The target was an L,D-transpeptidase from Synechococcales.

Target sequence: MSAPDAHASTQTSAGSQLVDTKQGVAVATPASDEAPGGRELVLDRRQRRLLVLENGQEIRRFPVAVGMPGWETPVGRFEVMELRTNPVWQHPANGRLIPPGPANPLGSRWIGFYRDCKGRRGFNGQEHLVVQGCVTAGFHGTPNRASVGQAVSHGCVRLYDEHVQALYNLVQLGTPVTVLP

Starting antibody Fv (heavy chain H: and light chain L:, each numbered sequentially): VH: EVQLLESGGGVVQPGGSLRLSCAASGFTFSYVEMNWVRQAPGRGLEWVSAINSVRGLTYYADSVKGRFTISRDNSKNTLYLQMNSLRAEDTAVYYCAKNGDEDDEDGSLSSMAYWGQGTLVTVSS VL: DIVMTQSPLSLPVTPGEPASISCRSSQSLGGEEIHVEADWYLQKPGQSPQLLIYLTSNRASGVPDRFSGSGSGTDFTLKISRVEAEDVGVYYCMQNMVIPYTFGQGTRLEIK

Computed backbone of the complex, before any changes:
């Protein structure tokens, strides 16, 4: 069993602690199902591939690890909602922080696309309240290259570290993400 | 047990057409990417075309783009390659190949884990 | 297009000895370097190709552990620790990370 996935700010497997100070529920969905003349991501869980489409045409693909049975990567339409370079990882079981570096389970990049805070929301007119207990998913690197291509995570999508760096340069906040069944 | 059986090869004149079929069984056909790969006599492997399960996207090698059309009929578990405007350099054995999927013991979900026996296409005047 | 270049193209080997095949990816039109992963296929005489190694270093089901793959980025290697007579055939590296998918030229392994 692979190590549980965690995010520097918001990635969790069931029961993991969140460290994000200003995140609430997932961002608003774009009004259109199609990429508006732009780029989108499609995760094929069955083939364990991430496709990068531009105007409906594939321009790049990456092999990925996906969630294992019982811990499936969430299916649906999402968008990139968080981007971080060199994230800090928090161990979901004991809260221990691992700084950026070769031992960090997230590798060098985090691209968040899912956050479920179970209906709880942080809000005020000036700043967001911290919301704990959210479940998150995202694309990230891994020091464990053998896991890529397998269904072994707790819901996050792992890429080779050099691939997540390439992916990071291909996306932006709001990039549509479709996770297929 | 995964099985792939190509058919439809034969001898055709330059400028002619042929349609290849690949009958598939032993897996959920609609879930996986399918490929055509060819091998000219005495030569190496050349990827020709693919059709994936993601929005039915199709892909072609530059050498066949505009002349060949890949398609699939999921109700018949059959992959097709319509080959038009055939040229002498299209002479080859054509293989049908299936990527691995989550139900395979192979574990190769992004790679051509299963191959048919091939069907020979000869383009000759 | 990504070009996969194999070396050597012919590999005579004494039974029981190790063998090594190199594969390098490059861009045909001088674009930014793209890092791929390599598959390795074996085509035995008179047979269809068979997958040996996927994602550079993972053995396909049923492949003996004398076969190993390594490399990253643009340089990949297939090694056979002790060649056996059944290993005769043509070995192809391949990438499927960038459309169009491309094979190397093939390396013919023969027993000498």

All structures were modelled, and every effect on binding was predicted by scoring them rather than measured.

Round 1 introduced H:p.Leu57Phe/H:p.Asn99Leu and was far inferior to the starting design by the score. H:Leu57 in CDR-H2 had grazed target Leu53 and Gly56, and H:Asn99 in CDR-H3 had grazed target Gln47 and Arg49. The variant could not be placed confidently on the target, and such slight contacts did not explain why. The starting sequence remained the working design.

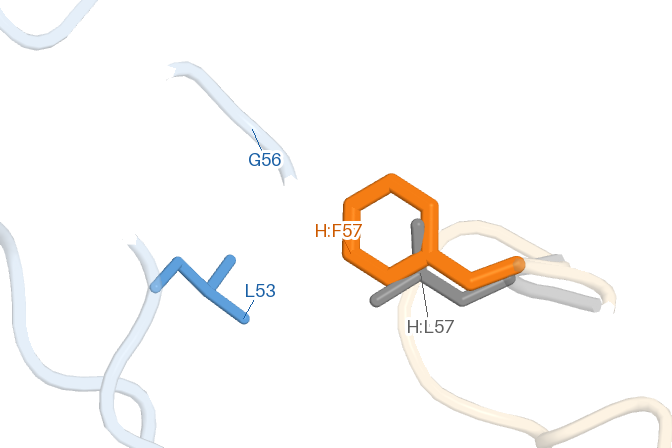
H:p.Leu57Phe is overlaid on the earlier pose near target Leu53 and Gly56, with the old side chain gray, the new one orange and target residues blue. Here and below, any dashes link polar atoms that lie close in one sampled model; some don't hold up in repeat predictions, and the text doesn't count them.

Round 2 tried L:p.Met97Leu, which the score rated far inferior. L:Met97 in CDR-L3 had rested against target Pro63, whereas leucine yielded no reliable pose. Both residues are hydrophobic, so shape was the likelier problem: leucine is shorter and branches where methionine stays slender.

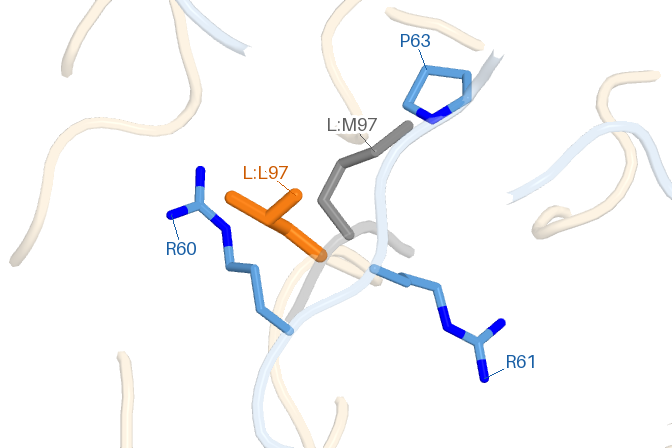
L:p.Met97Leu is shown with target Arg60, Arg61 and Pro63.

In round 3, H:p.Ser53Pro was superior by the score and entered the working design. The CDR-H2 serine had hydrogen-bonded to target Asp44, while proline only brushed target Gln47. The contacts did not account for the gain, though proline may have stiffened the loop in a useful shape.

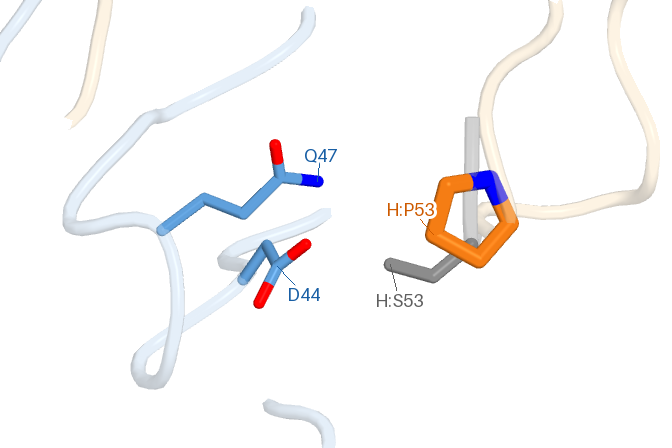
H:p.Ser53Pro is shown with target Asp44 and Gln47.

Round 4 combined H:p.Ser110Asp/L:p.Met97Leu and was far inferior to the working design by the score. H:Ser110 in CDR-H3 had only lightly met target Arg49, and L:Met97 had still lain against target Pro63. No dependable complex emerged. Since the leucine had been as damaging alone, little could be learned about the aspartate.

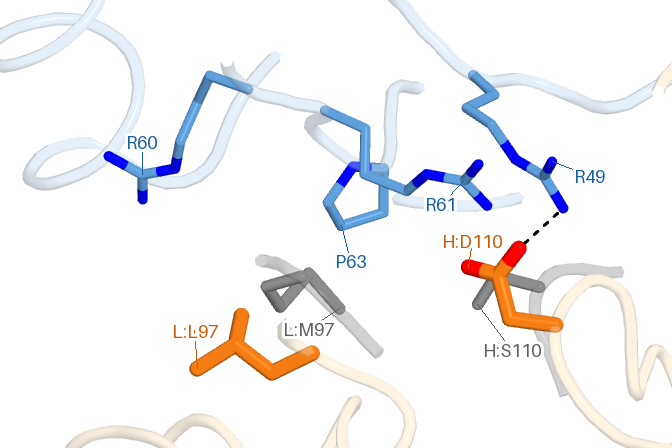
H:p.Ser110Asp/L:p.Met97Leu is shown with target Arg49, Arg60, Arg61 and Pro63.

For H:p.Ser110Asn/L:p.Met97Leu, in round 5, the score was also far inferior. The same contacts with target Arg49 and Pro63 were at stake, and a neutral amide at H:110 did not restore a credible pose. The shared leucine remained the simplest explanation.

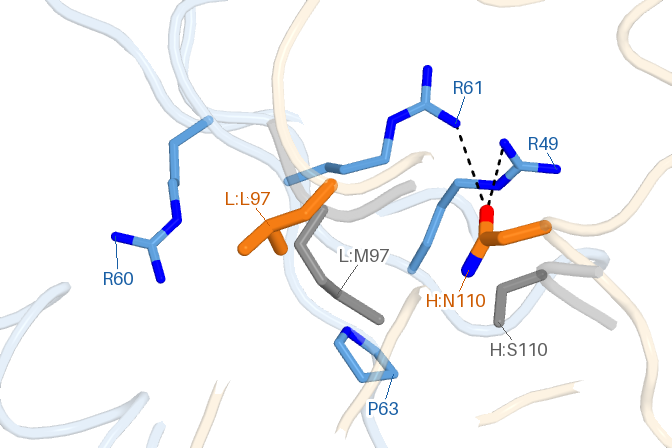
H:p.Ser110Asn/L:p.Met97Leu is shown beside target Arg49, Arg60, Arg61 and Pro63.

Round 6 made H:p.Glu33Gly/L:p.Ile99Ser/L:p.Tyr101Gly, a far inferior combination by the score. H:Glu33 in CDR-H1 had formed salt bridges with target Arg49 and Arg61. In CDR-L3, L:Tyr101 had lain against target Arg61 and hydrogen-bonded to it, while L:Ile99 skimmed that arginine and target Glu58. Shrinking all three plausibly stripped away the arginine's support, and the binding mode became uncertain.

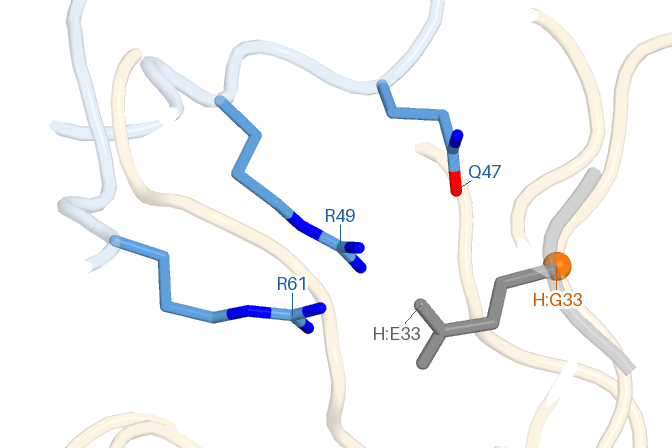
H:p.Glu33Gly is overlaid on the earlier pose with target Gln47, Arg49 and Arg61.

Round 7 tested H:p.Glu33His/H:p.Ser110Asp/L:p.Asn96Tyr, which came out far inferior by the score. Histidine removed the negative charge serving target Arg49 and Arg61, which H:Ser110 and L:Asn96 of CDR-L3, respectively, had only grazed. The lost charge was a likely cause, but three mutations and an unresolved pose prevented a firm attribution.

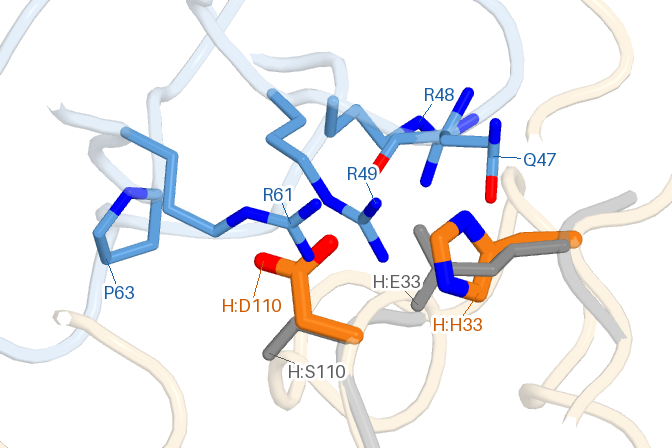
H:p.Glu33His/H:p.Ser110Asp is overlaid on the earlier pose with target Gln47, Arg48, Arg49, Arg61 and Pro63.

With H:p.Arg55Gly in round 8, the design was far inferior by the score. H:Arg55 in CDR-H2 had made a salt bridge to Glu40 on a target strand. Glycine offered neither charge nor reach, and no trustworthy pose remained, suggesting that this pair helped anchor the antibody.

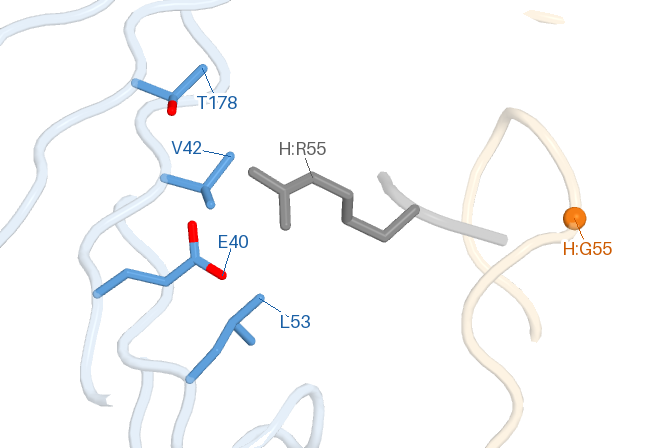
H:p.Arg55Gly is overlaid on the earlier pose with target Glu40, Val42, Leu53 and Thr178.

Round 9 paired H:p.Arg55Asp/L:p.Leu55Ile, and the score judged it far inferior. Aspartate put an acid where the partner of target Glu40 had been, while isoleucine reshaped a CDR-L2 side chain that had sat against target Pro63. The complex could not be modelled with confidence. The charge reversal could have sufficed, leaving the isoleucine's effect unknown.

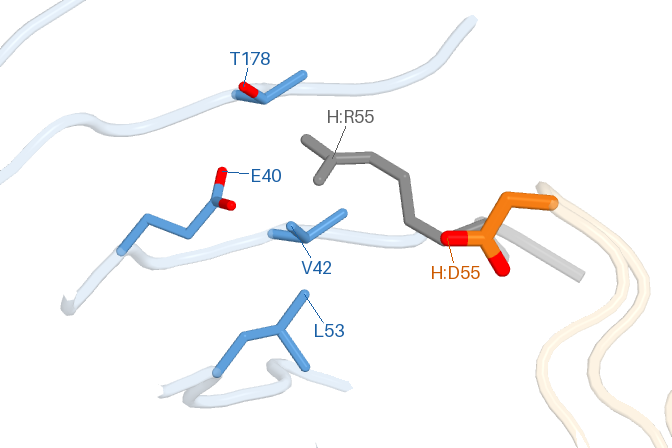
H:p.Arg55Asp is overlaid on the earlier pose with target Glu40, Val42, Leu53 and Thr178.

Round 10 made H:p.Glu33Asp alone and was far inferior by the score. The charge was preserved, yet no convincing pose was found. Aspartate is one methylene shorter, so bridging target Arg49 and Arg61 apparently required glutamate's length as well as its charge.

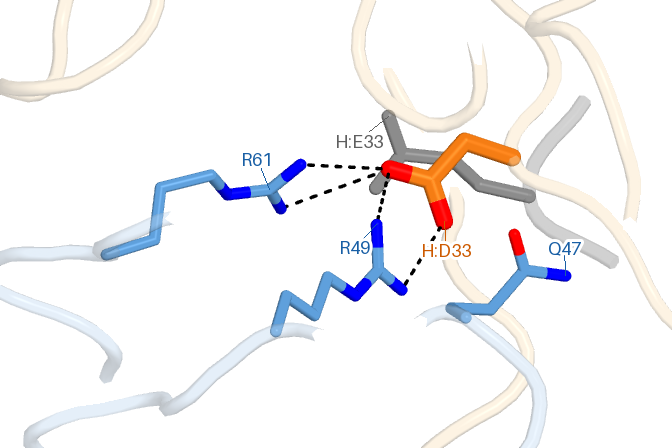
H:p.Glu33Asp is shown with target Gln47, Arg49 and Arg61.

In round 11, L:p.Leu55Phe was inferior by the score. The ring kept leucine's contact with target Pro63 and also reached target Val148 and Gly149. Hydrogen bonds appeared from H:Asn99 and H:Ser110 to target Gln47, and from L:Glu37 to target Tyr160. However, the salt bridges from H:Glu33 to target Arg61 and from L:Glu37 to target Arg145 disappeared, as did the hydrogen bond from H:Asn52 to target Gln47. The added bulk seemed to have shifted the interface at the expense of more valuable pairings, and leucine stayed.

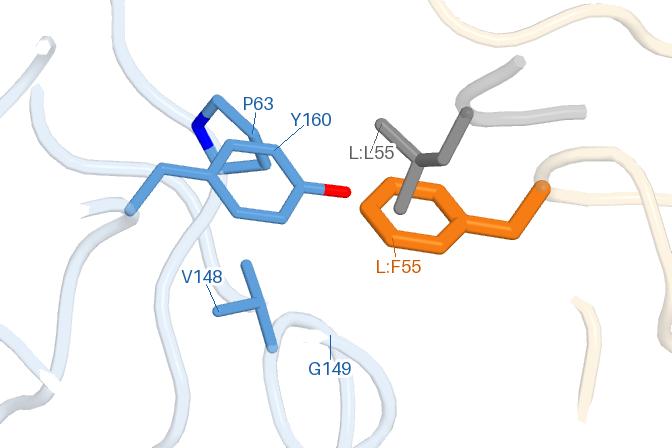
L:p.Leu55Phe is shown with target Pro63, Val148, Gly149 and Tyr160.

Round 12 brought H:p.Tyr59Trp/L:p.Tyr101Ile, far inferior by the score. Each tyrosine had supplied both packing and a hydrogen bond, H:Tyr59 in CDR-H2 to target Glu58 and L:Tyr101 to target Arg61. The variant had no well-defined pose. Either the larger ring at H:59 or the missing ring at L:101 could have been responsible.

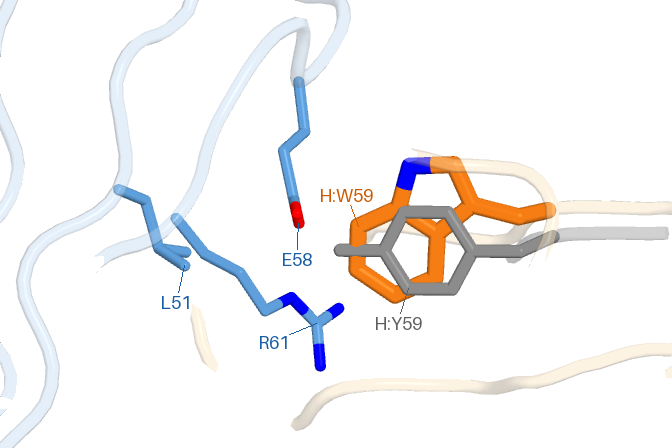
H:p.Tyr59Trp is shown with target Leu51, Glu58 and Arg61.

The round 13 variant, H:p.Asn52Lys/H:p.Tyr59Thr/L:p.Met97Asn, was far inferior by the score. It altered the CDR-H2 hydrogen-bond partners of target Gln47 and Glu58 and shortened the side chain against target Pro63. With three contacts disturbed and no reliable placement, no single mutation could be blamed.

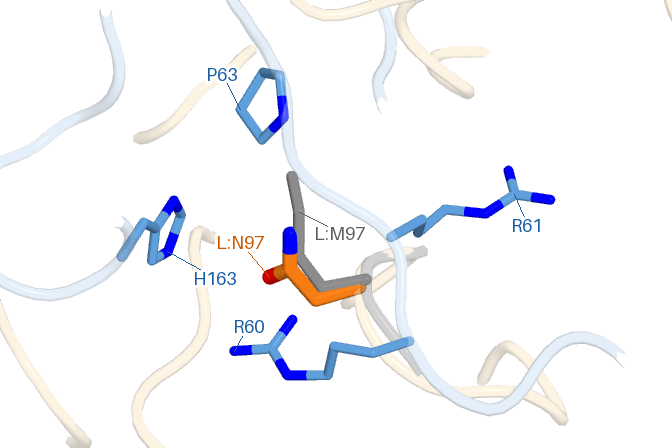
L:p.Met97Asn is overlaid on the earlier pose with target Arg60, Arg61, Pro63 and His163.

Round 14 tried H:p.Arg55Val, and by the score it was far inferior. Valine could not replace the salt bridge to target Glu40, and the pose was again uncertain. Together with glycine and aspartate, it pointed to a need for a long, positive side chain.

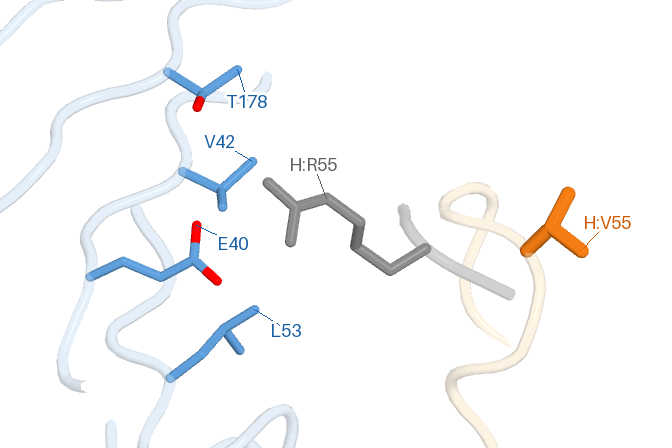
H:p.Arg55Val is overlaid on the earlier pose with target Glu40, Val42, Leu53 and Thr178.

In round 15, H:p.Tyr31Arg/L:p.Thr56Ser/L:p.Met97Gln was about level with the working design by the score and was not kept. At H:31 in CDR-H1, arginine lay against target Arg46 as tyrosine had, though it brought like charges together. Neither residue at L:56 in CDR-L2 steadily touched the target. Glutamine preserved the contact with target Pro63, suggesting that length and a slender shape mattered more at L:97 than hydrophobicity, although the mutations could have offset one another.

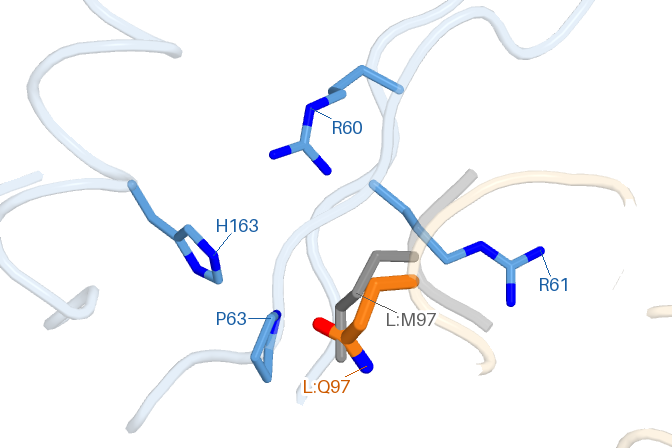
L:p.Met97Gln is shown with target Arg60, Arg61, Pro63 and His163.

Round 16 introduced H:p.Asp101Gln/H:p.Ser110Tyr, which was superior by the score, and both mutations were carried forward. H:101 in CDR-H3 had no stable target contact before or after. Where H:Ser110 had merely brushed target Arg49, tyrosine nestled against target Arg48, Arg49, Pro63 and Gly149 and hydrogen-bonded to the backbones of target Arg48 and Val64. H:Tyr59 also gained a hydrogen bond to target Arg61. The ring appeared to fill unused space, but its contribution was not separated from that of removing the aspartate.

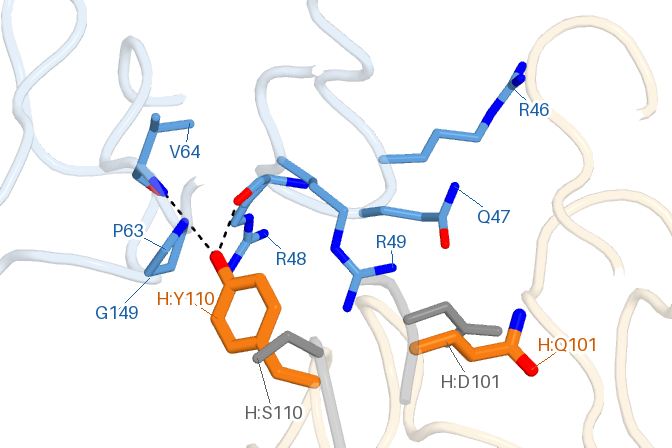
H:p.Asp101Gln/H:p.Ser110Tyr is shown with target Arg46, Gln47, Arg48, Arg49, Pro63, Val64 and Gly149.

With H:p.Tyr31His/H:p.Ser111Gly/L:p.Tyr101Phe, round 17 was superior by the score and became the working design. Histidine kept the contact with target Arg46, and H:111 in CDR-H3 had no lasting target contact in either form. Phenylalanine stayed against target Arg61 without the hydrogen bond, so the hydroxyl seemed dispensable. H:Glu33 gained a backbone hydrogen bond to target Gln47, L:Met97 gained a backbone-to-backbone bond with target Arg61, and L:Glu37 met target His163. Meanwhile, H:Pro53 lost its contact with target Gln47, and H:Tyr110 lost its packing with target Arg49. The gain may have reflected a slight reseating of the loops and could not be assigned to one mutation.

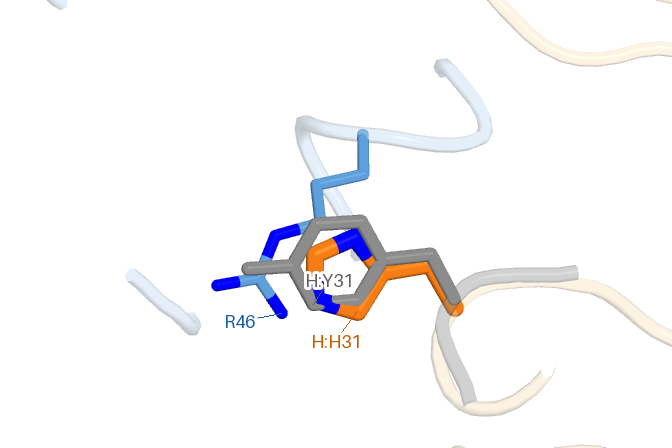
H:p.Tyr31His is shown with target Arg46.

That design was the best overall, far superior to the start by the score, with a confidently predicted interface. It carried H:p.Tyr31His/H:p.Ser53Pro/H:p.Asp101Gln/H:p.Ser110Tyr/H:p.Ser111Gly/L:p.Tyr101Phe.

Final sequence: VH: EVQLLESGGGVVQPGGSLRLSCAASGFTFSHVEMNWVRQAPGRGLEWVSAINPVRGLTYYADSVKGRFTISRDNSKNTLYLQMNSLRAEDTAVYYCAKNGQEDDEDGSLYGMAYWGQGTLVTVSS VL: DIVMTQSPLSLPVTPGEPASISCRSSQSLGGEEIHVEADWYLQKPGQSPQLLIYLTSNRASGVPDRFSGSGSGTDFTLKISRVEAEDVGVYYCMQNMVIPFTFGQGTRLEIK

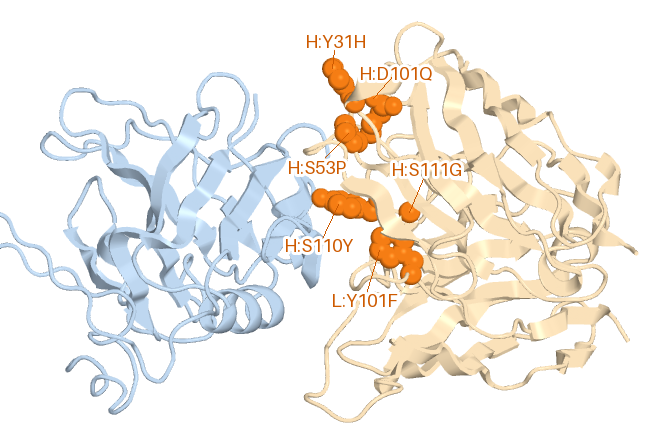
The whole final complex is shown with the target pale blue, the binder pale orange and the side chains that differ from the start as orange spheres.

The predictions favored a binder that met this arginine-rich surface with long, well-placed charges. Single mutations supported glutamate at H:33, between target Arg49 and Arg61, and arginine at H:55, opposite target Glu40. H:Glu102 with target Arg48 and L:Glu37 with target Arg145 added salt bridges, though neither position was varied.

Around these, the models favored proline at H:53 and a long, slender residue at L:97 against target Pro63, with leucine beside it at L:55. The best design also placed tyrosine at H:110 among target Arg48, Pro63 and Gly149, an aromatic ring at L:101 against target Arg61, and H:Asn52 and H:Tyr59 as hydrogen-bond partners for target Gln47 and Glu58, all tested only in combination. The untested H:Val54 covered target Val42, Leu51 and Leu180, while H:31 appeared tolerant. The predictions argued against shortening H:Glu33, removing the charge at H:55, placing leucine at L:97, or adding bulk at L:55, where extra contacts came with lost salt bridges.